Client: What is the target, and where does the binder sit?

Consultant: It is the flagellar assembly factor FliW from Chloroflexota, possibly a single domain of it. The minibinder, 94 residues long, lays its first helix and a pair of strands against a site formed mostly by strands and loops. All structures here are computed, and each change in binding is a prediction that no measurement has confirmed.

Client: These are the sequences.

Target: MERTAAATAPLNGAGADYEITVHFAGGLVGCADWEHFDIVTDAELSPLYLINCQDDPSIGFIGADPTVFKPDFCLQLSPEDEEQLGYPEFSDLLVLAIITPASSLGSAAEPTTSATINLLGPLVINLKRGIGRQVIQSEYTAHHSVGG

Starting binder: SSNLSLEEKIYRLVKKMARRNSKLFKYVKKIIEEFFKERGLPLTDEKARELYELLLEKGFVKIEFDLETGAFRLPGFASAENVKETLKILIEEQ

Consultant: Each step makes substitutions in the template, the best binder so far, and is compared with it.

Client: What does p.Met17Gln do?

Consultant: Predicted affinity is about the same, so the template stays. Met17, in the binder's first helix, lies against the target's Leu50, Asn52 and Ser58 to Gly60. The more polar glutamine keeps only Leu50 and adds Val40, while the binder's Arg20 loses its bonds to target Asp38 and Asn52. The contacts don't explain why these losses cost so little.

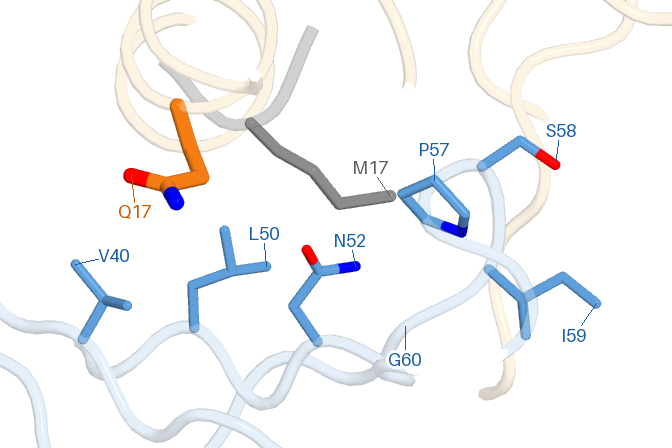
p.Met17Gln near target Val40, Leu50 and Asn52, with the old side chain gray, the new one orange and target residues blue. Each close-up shows one of several predicted models, with close polar atoms joined by dashes; a bond that most other predictions lack is treated as absent in the text.

Client: And p.Ala71Met?

Consultant: Predicted affinity increases, and Met71 enters the template. On the binder's second strand, alanine reaches only target Phe61, whereas methionine also meets Cys31 and Ile59. A long, flexible, nonpolar side chain probably covers this hydrophobic patch better, even though the binder's Arg73 lets go of target Ser58.

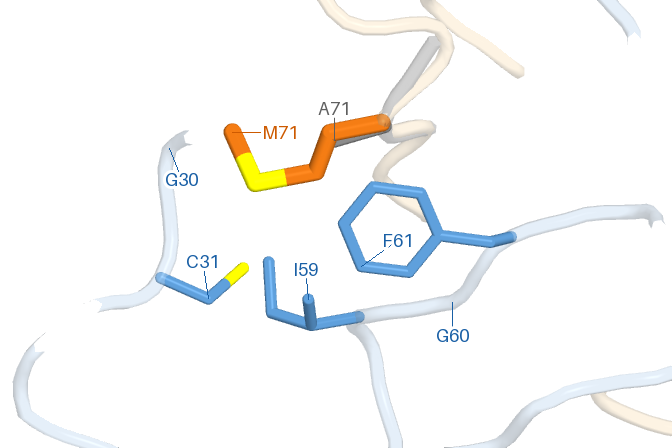
p.Ala71Met with target Cys31, Ile59 and Phe61.

Client: What about p.Arg73Ser, on the same strand?

Consultant: This increases predicted affinity and is carried forward. Arginine rests on target Ile59, while serine only grazes Ser58 and Ile59. No new contact accounts for the gain. Perhaps a small side chain is easier to accommodate than a long, charged one that has no salt bridge in this template.

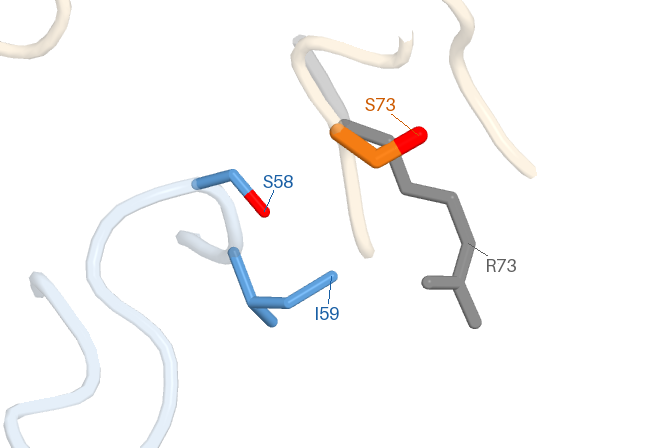
p.Arg73Ser beside target Ser58 and Ile59.

Client: How does p.Leu6Tyr/p.Asn21Met fare?

Consultant: Predicted affinity decreases sharply, and neither is kept. In the first helix, Leu6 contacts target Leu48; tyrosine lies instead against Pro47, Phe69 and Val146. In the loop after that helix, Asn21 skims target Pro57 and Ser58, whereas methionine settles on Asn52. The binder's Lys9 also loses target Leu48. The bulkier residues may unseat the helix, but their effects cannot be separated.

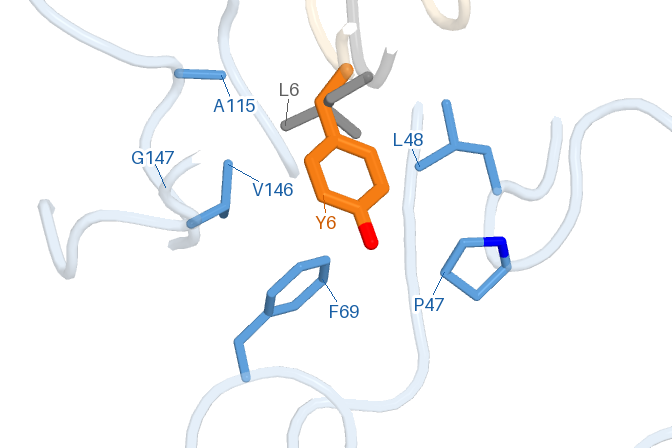
p.Leu6Tyr among target Pro47, Leu48, Phe69 and Val146.

Client: What happens with p.Lys9Asn/p.Met71Trp?

Consultant: The pair decreases predicted affinity and is dropped. Lys9, in the first helix, lies along target Leu45 and Leu48 and hydrogen-bonds to the Ser46 backbone; the shorter asparagine retains only Leu45. Tryptophan keeps methionine's partners and adds target Trp34, Phe37 and Gly60. Either losing lysine outweighs that extra packing, or the large ring is itself a poor fit.

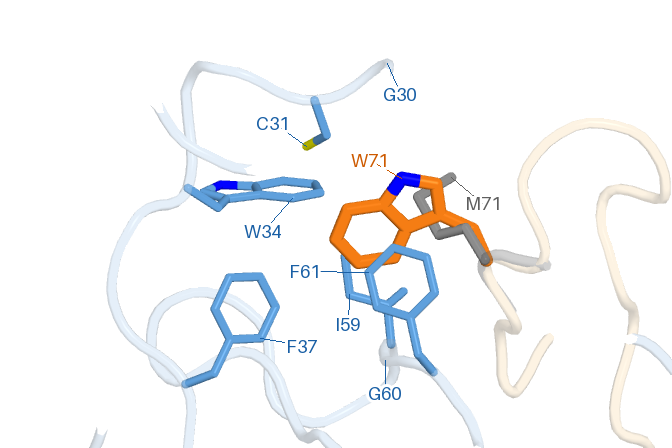
p.Met71Trp with target Cys31, Trp34, Phe37, Ile59 and Phe61.

Client: And p.Tyr11Trp?

Consultant: There is no clear change in predicted affinity, and the template stands. Tyr11, in the first helix, brushes target Leu105, while tryptophan rests on Leu105 and Gly106. Extra contact with this loop seems to be worth little.

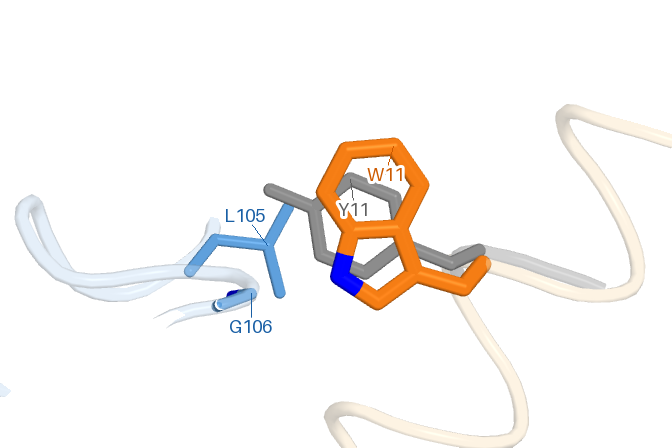
p.Tyr11Trp next to target Leu105 and Gly106.

Client: What comes of p.Glu68Ser?

Consultant: Predicted affinity holds steady, so Glu68 stays. In the loop between the binder's strands, both glutamate and serine make only glancing contact with target His143, which suggests the charge matters little there.

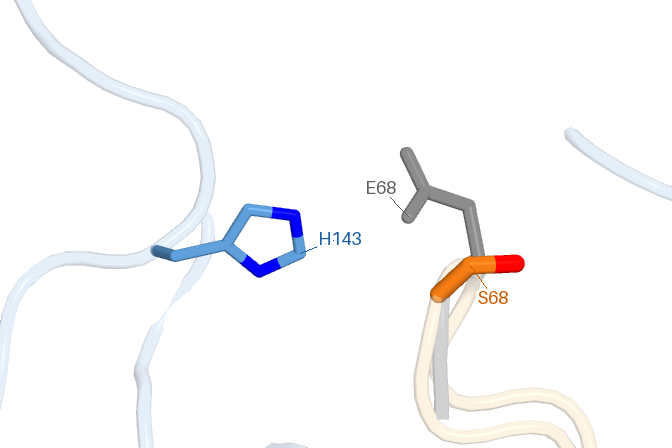
p.Glu68Ser near target His143.

Client: How about p.Tyr11Trp/p.Met17Phe?

Consultant: Together they decrease predicted affinity and are set aside. Trp11 now just skims target Gly106. Phe17 contacts target Val40, Leu50 and Asn52 but gives up methionine's reach to Ser58 through Gly60, and the binder's Arg20 loses its salt bridge to target Asp38. Since Trp11 alone is neutral, suspicion falls on the rigid phenylalanine ring, which may crowd its neighbors.

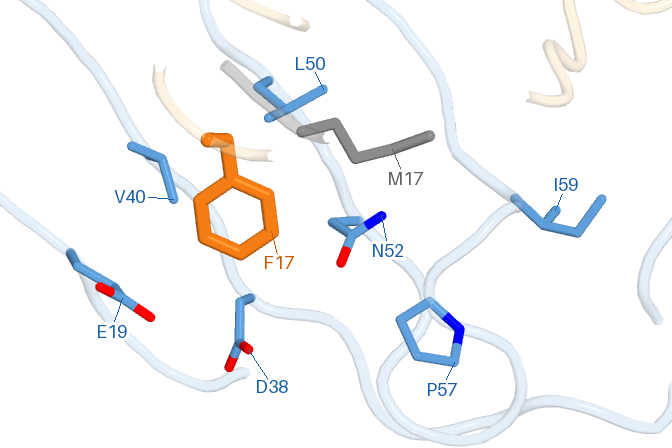
p.Met17Phe among target Asp38, Val40, Leu50 and Asn52.

Client: What does p.Arg20His/p.Leu74Asn give?

Consultant: A large decrease in predicted affinity, leaving the template as it is. Arg20, late in the first helix, forms salt bridges with target Glu19 and Asp38 and a hydrogen bond with Asn52. Histidine, shorter and mostly uncharged, holds no lasting contact. In the loop after the second strand, Asn74 preserves leucine's backbone hydrogen bond to target Ser58 but not its packing. Losing the arginine's network is a plausible cause, though either substitution could contribute.

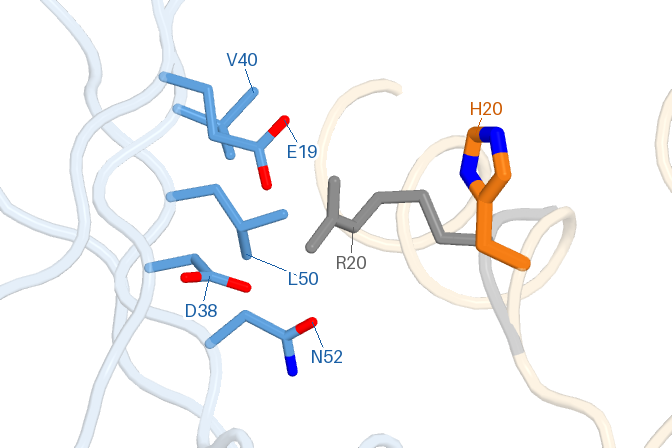
p.Arg20His with target Glu19, Asp38 and Asn52.

Client: And p.Leu4Ile?

Consultant: It leaves predicted affinity essentially unchanged and is not adopted. Just ahead of the first helix, leucine grazes target Glu44 and Leu45, and isoleucine only Glu44. So marginal a position apparently accepts either shape.

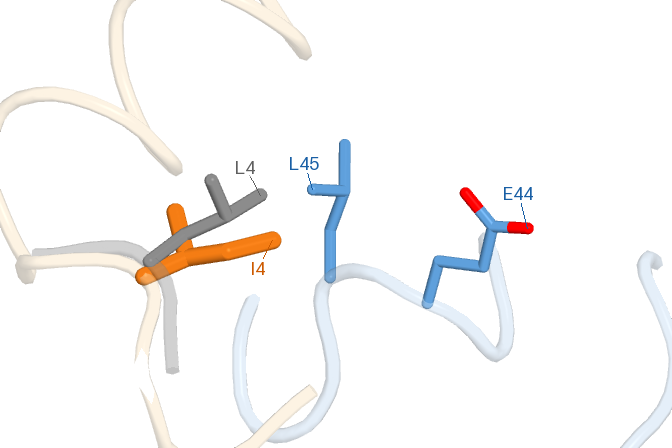
p.Leu4Ile near target Glu44 and Leu45.

Client: What is the effect of p.Lys16Ser?

Consultant: Predicted affinity decreases, so the template keeps lysine. From the first helix, Lys16 lies against target Val40 and forms a salt bridge with Asp42. Serine has no stable partner, and the binder's Met17 also slips off target Ile59. The likely cost is giving up both packing and charge pairing with nothing in return.

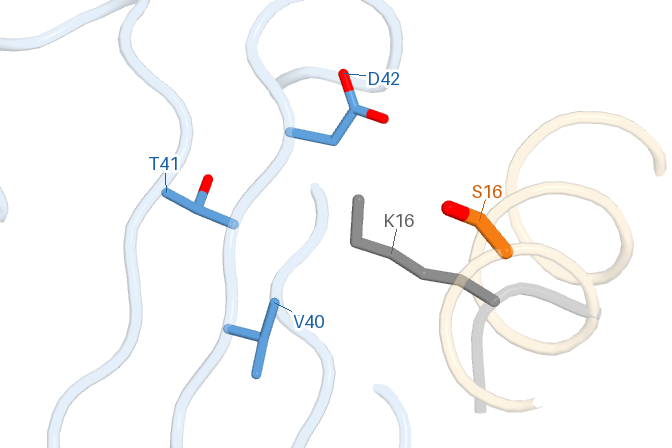
p.Lys16Ser with target Val40 and Asp42.

Client: And p.Gly70His/p.Ser73His?

Consultant: Predicted affinity decreases steeply, and both are discarded. On the second strand, Gly70 sits lightly against target Gly60, Phe61 and Ile98 to Thr100; histidine there hydrogen-bonds to Thr100. His73, like serine, hardly meets target Ser58 and Ile59. Meanwhile the binder's Leu13, Lys16 and Met17 lose target Ile62, Val40 and Ile59, respectively. Added bulk on the strand may shift the helix, though neither histidine can be singled out.

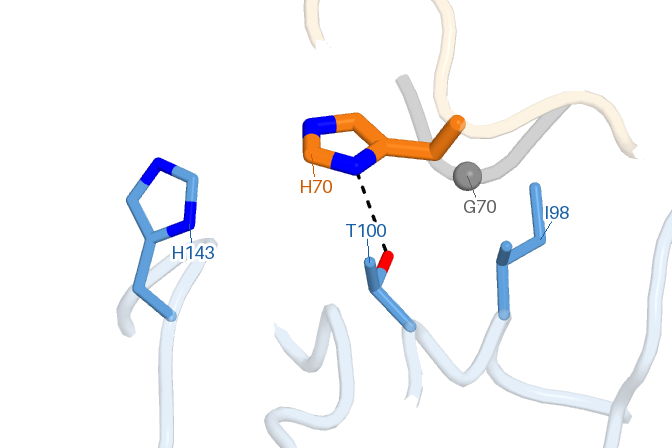
p.Gly70His with target Ile98, Thr100 and His143.

Client: What about p.Lys16Leu/p.Met17Ala?

Consultant: Predicted affinity increases, and both join the template. Leu16 trades lysine's contacts with target Val40 and Asp42 for Leu50. Ala17 keeps only Leu50 of methionine's partners. Elsewhere, the binder's Val14 and Phe65 gain target Ile62, and Asn21 rests on Pro57. Alanine may let the helix settle while leucine supplies hydrophobic contact that serine could not. The credit belongs to the pair, but the salt bridge to Asp42 appears replaceable.

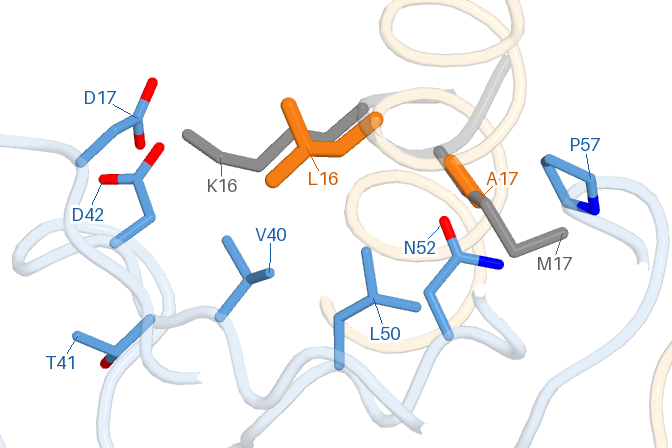
p.Lys16Leu/p.Met17Ala around target Val40, Asp42, Leu50 and Asn52.

Client: How does p.Leu67Asp do?

Consultant: Predicted affinity hardly moves, and Leu67 remains. In the loop between the strands, leucine leans on target Thr100, whereas aspartate hydrogen-bonds to Ser103. Near these polar residues, one interaction seems about as useful as the other.

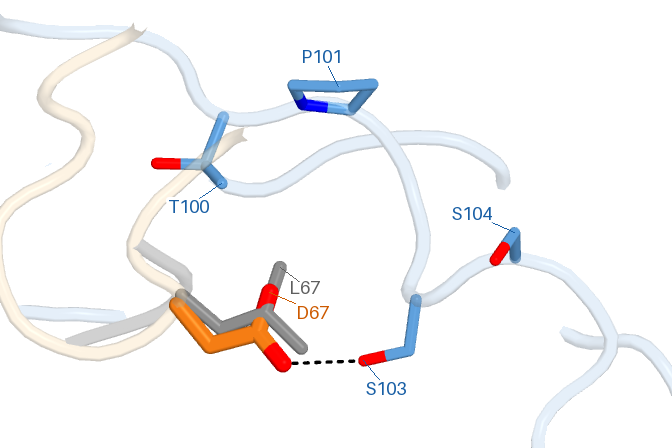
p.Leu67Asp with target Thr100 and Ser103.

Client: And p.Ile10Gln?

Consultant: No real difference emerges in predicted affinity, so the template is retained. Ile10, in the first helix, nestles against target Ile62, Ile99 and Pro101. Glutamine keeps only Pro101, and the binder's Phe65 loses target Ile62. The contacts leave it unclear why this loss of hydrophobic packing is tolerated.

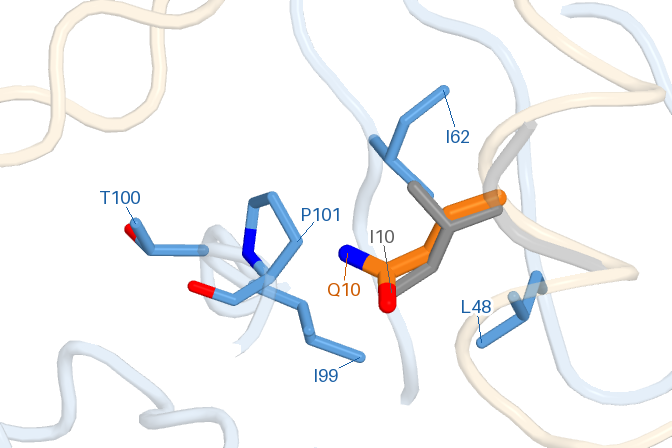
p.Ile10Gln among target Ile62, Ile99 and Pro101.

Client: Which design is best overall?

Consultant: The one carrying p.Lys16Leu/p.Met17Ala/p.Ala71Met/p.Arg73Ser. Its predicted affinity is far higher than the starting binder's, and its interface is modelled with confidence.

Final binder: SSNLSLEEKIYRLVKLAARRNSKLFKYVKKIIEEFFKERGLPLTDEKARELYELLLEKGFVKIEFDLETGMFSLPGFASAENVKETLKILIEEQ

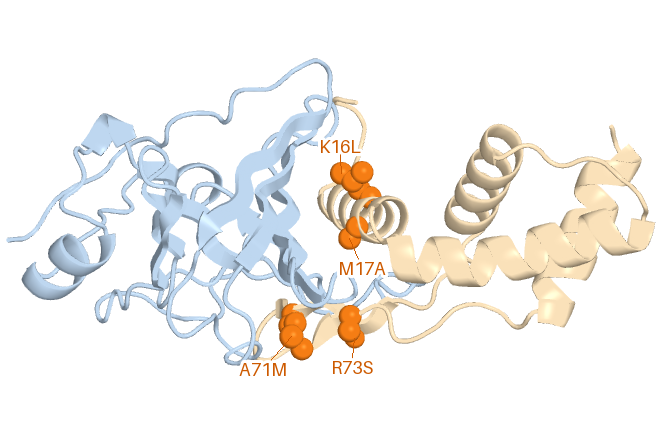
The whole final complex, with the target pale blue, the binder pale orange and side chains that differ from the start as orange spheres.

Client: So what does this target want from a binder?

Consultant: The predictions favor a helix with nonpolar side chains facing the target's Leu45, Leu48, Leu50 and Ile62. The binder's Leu6 and Leu13 provide much of that surface, and Leu16 paired with a small Ala17 covers target Leu50. Long, positively charged residues flank them: Lys9 reaches the target's Ser46 backbone, and Arg20 engages Glu19, Asp38 and Asn52.

Alongside the helix, the binder's Phe72 and Leu74 make backbone hydrogen bonds to target Gly60 and Ser58, with Phe72 also lying over Ile59 to Ile62. Binder position 71 favors a flexible hydrophobic side chain against target Cys31, Ile59 and Phe61, and position 73 favors serine over arginine. Binder positions 4, 10, 11, 67 and 68 tolerate the substitutions tried, without gain.

Client: And what should be avoided?

Consultant: The predictions disfavor serine at binder position 16 and probably phenylalanine at 17. They also argue against rings at 6, 70, 71 and 73, methionine at 21, asparagine at 74, and shortening Lys9 or Arg20, although that evidence comes only from paired substitutions. Touching more of the target is no guarantee of higher predicted affinity.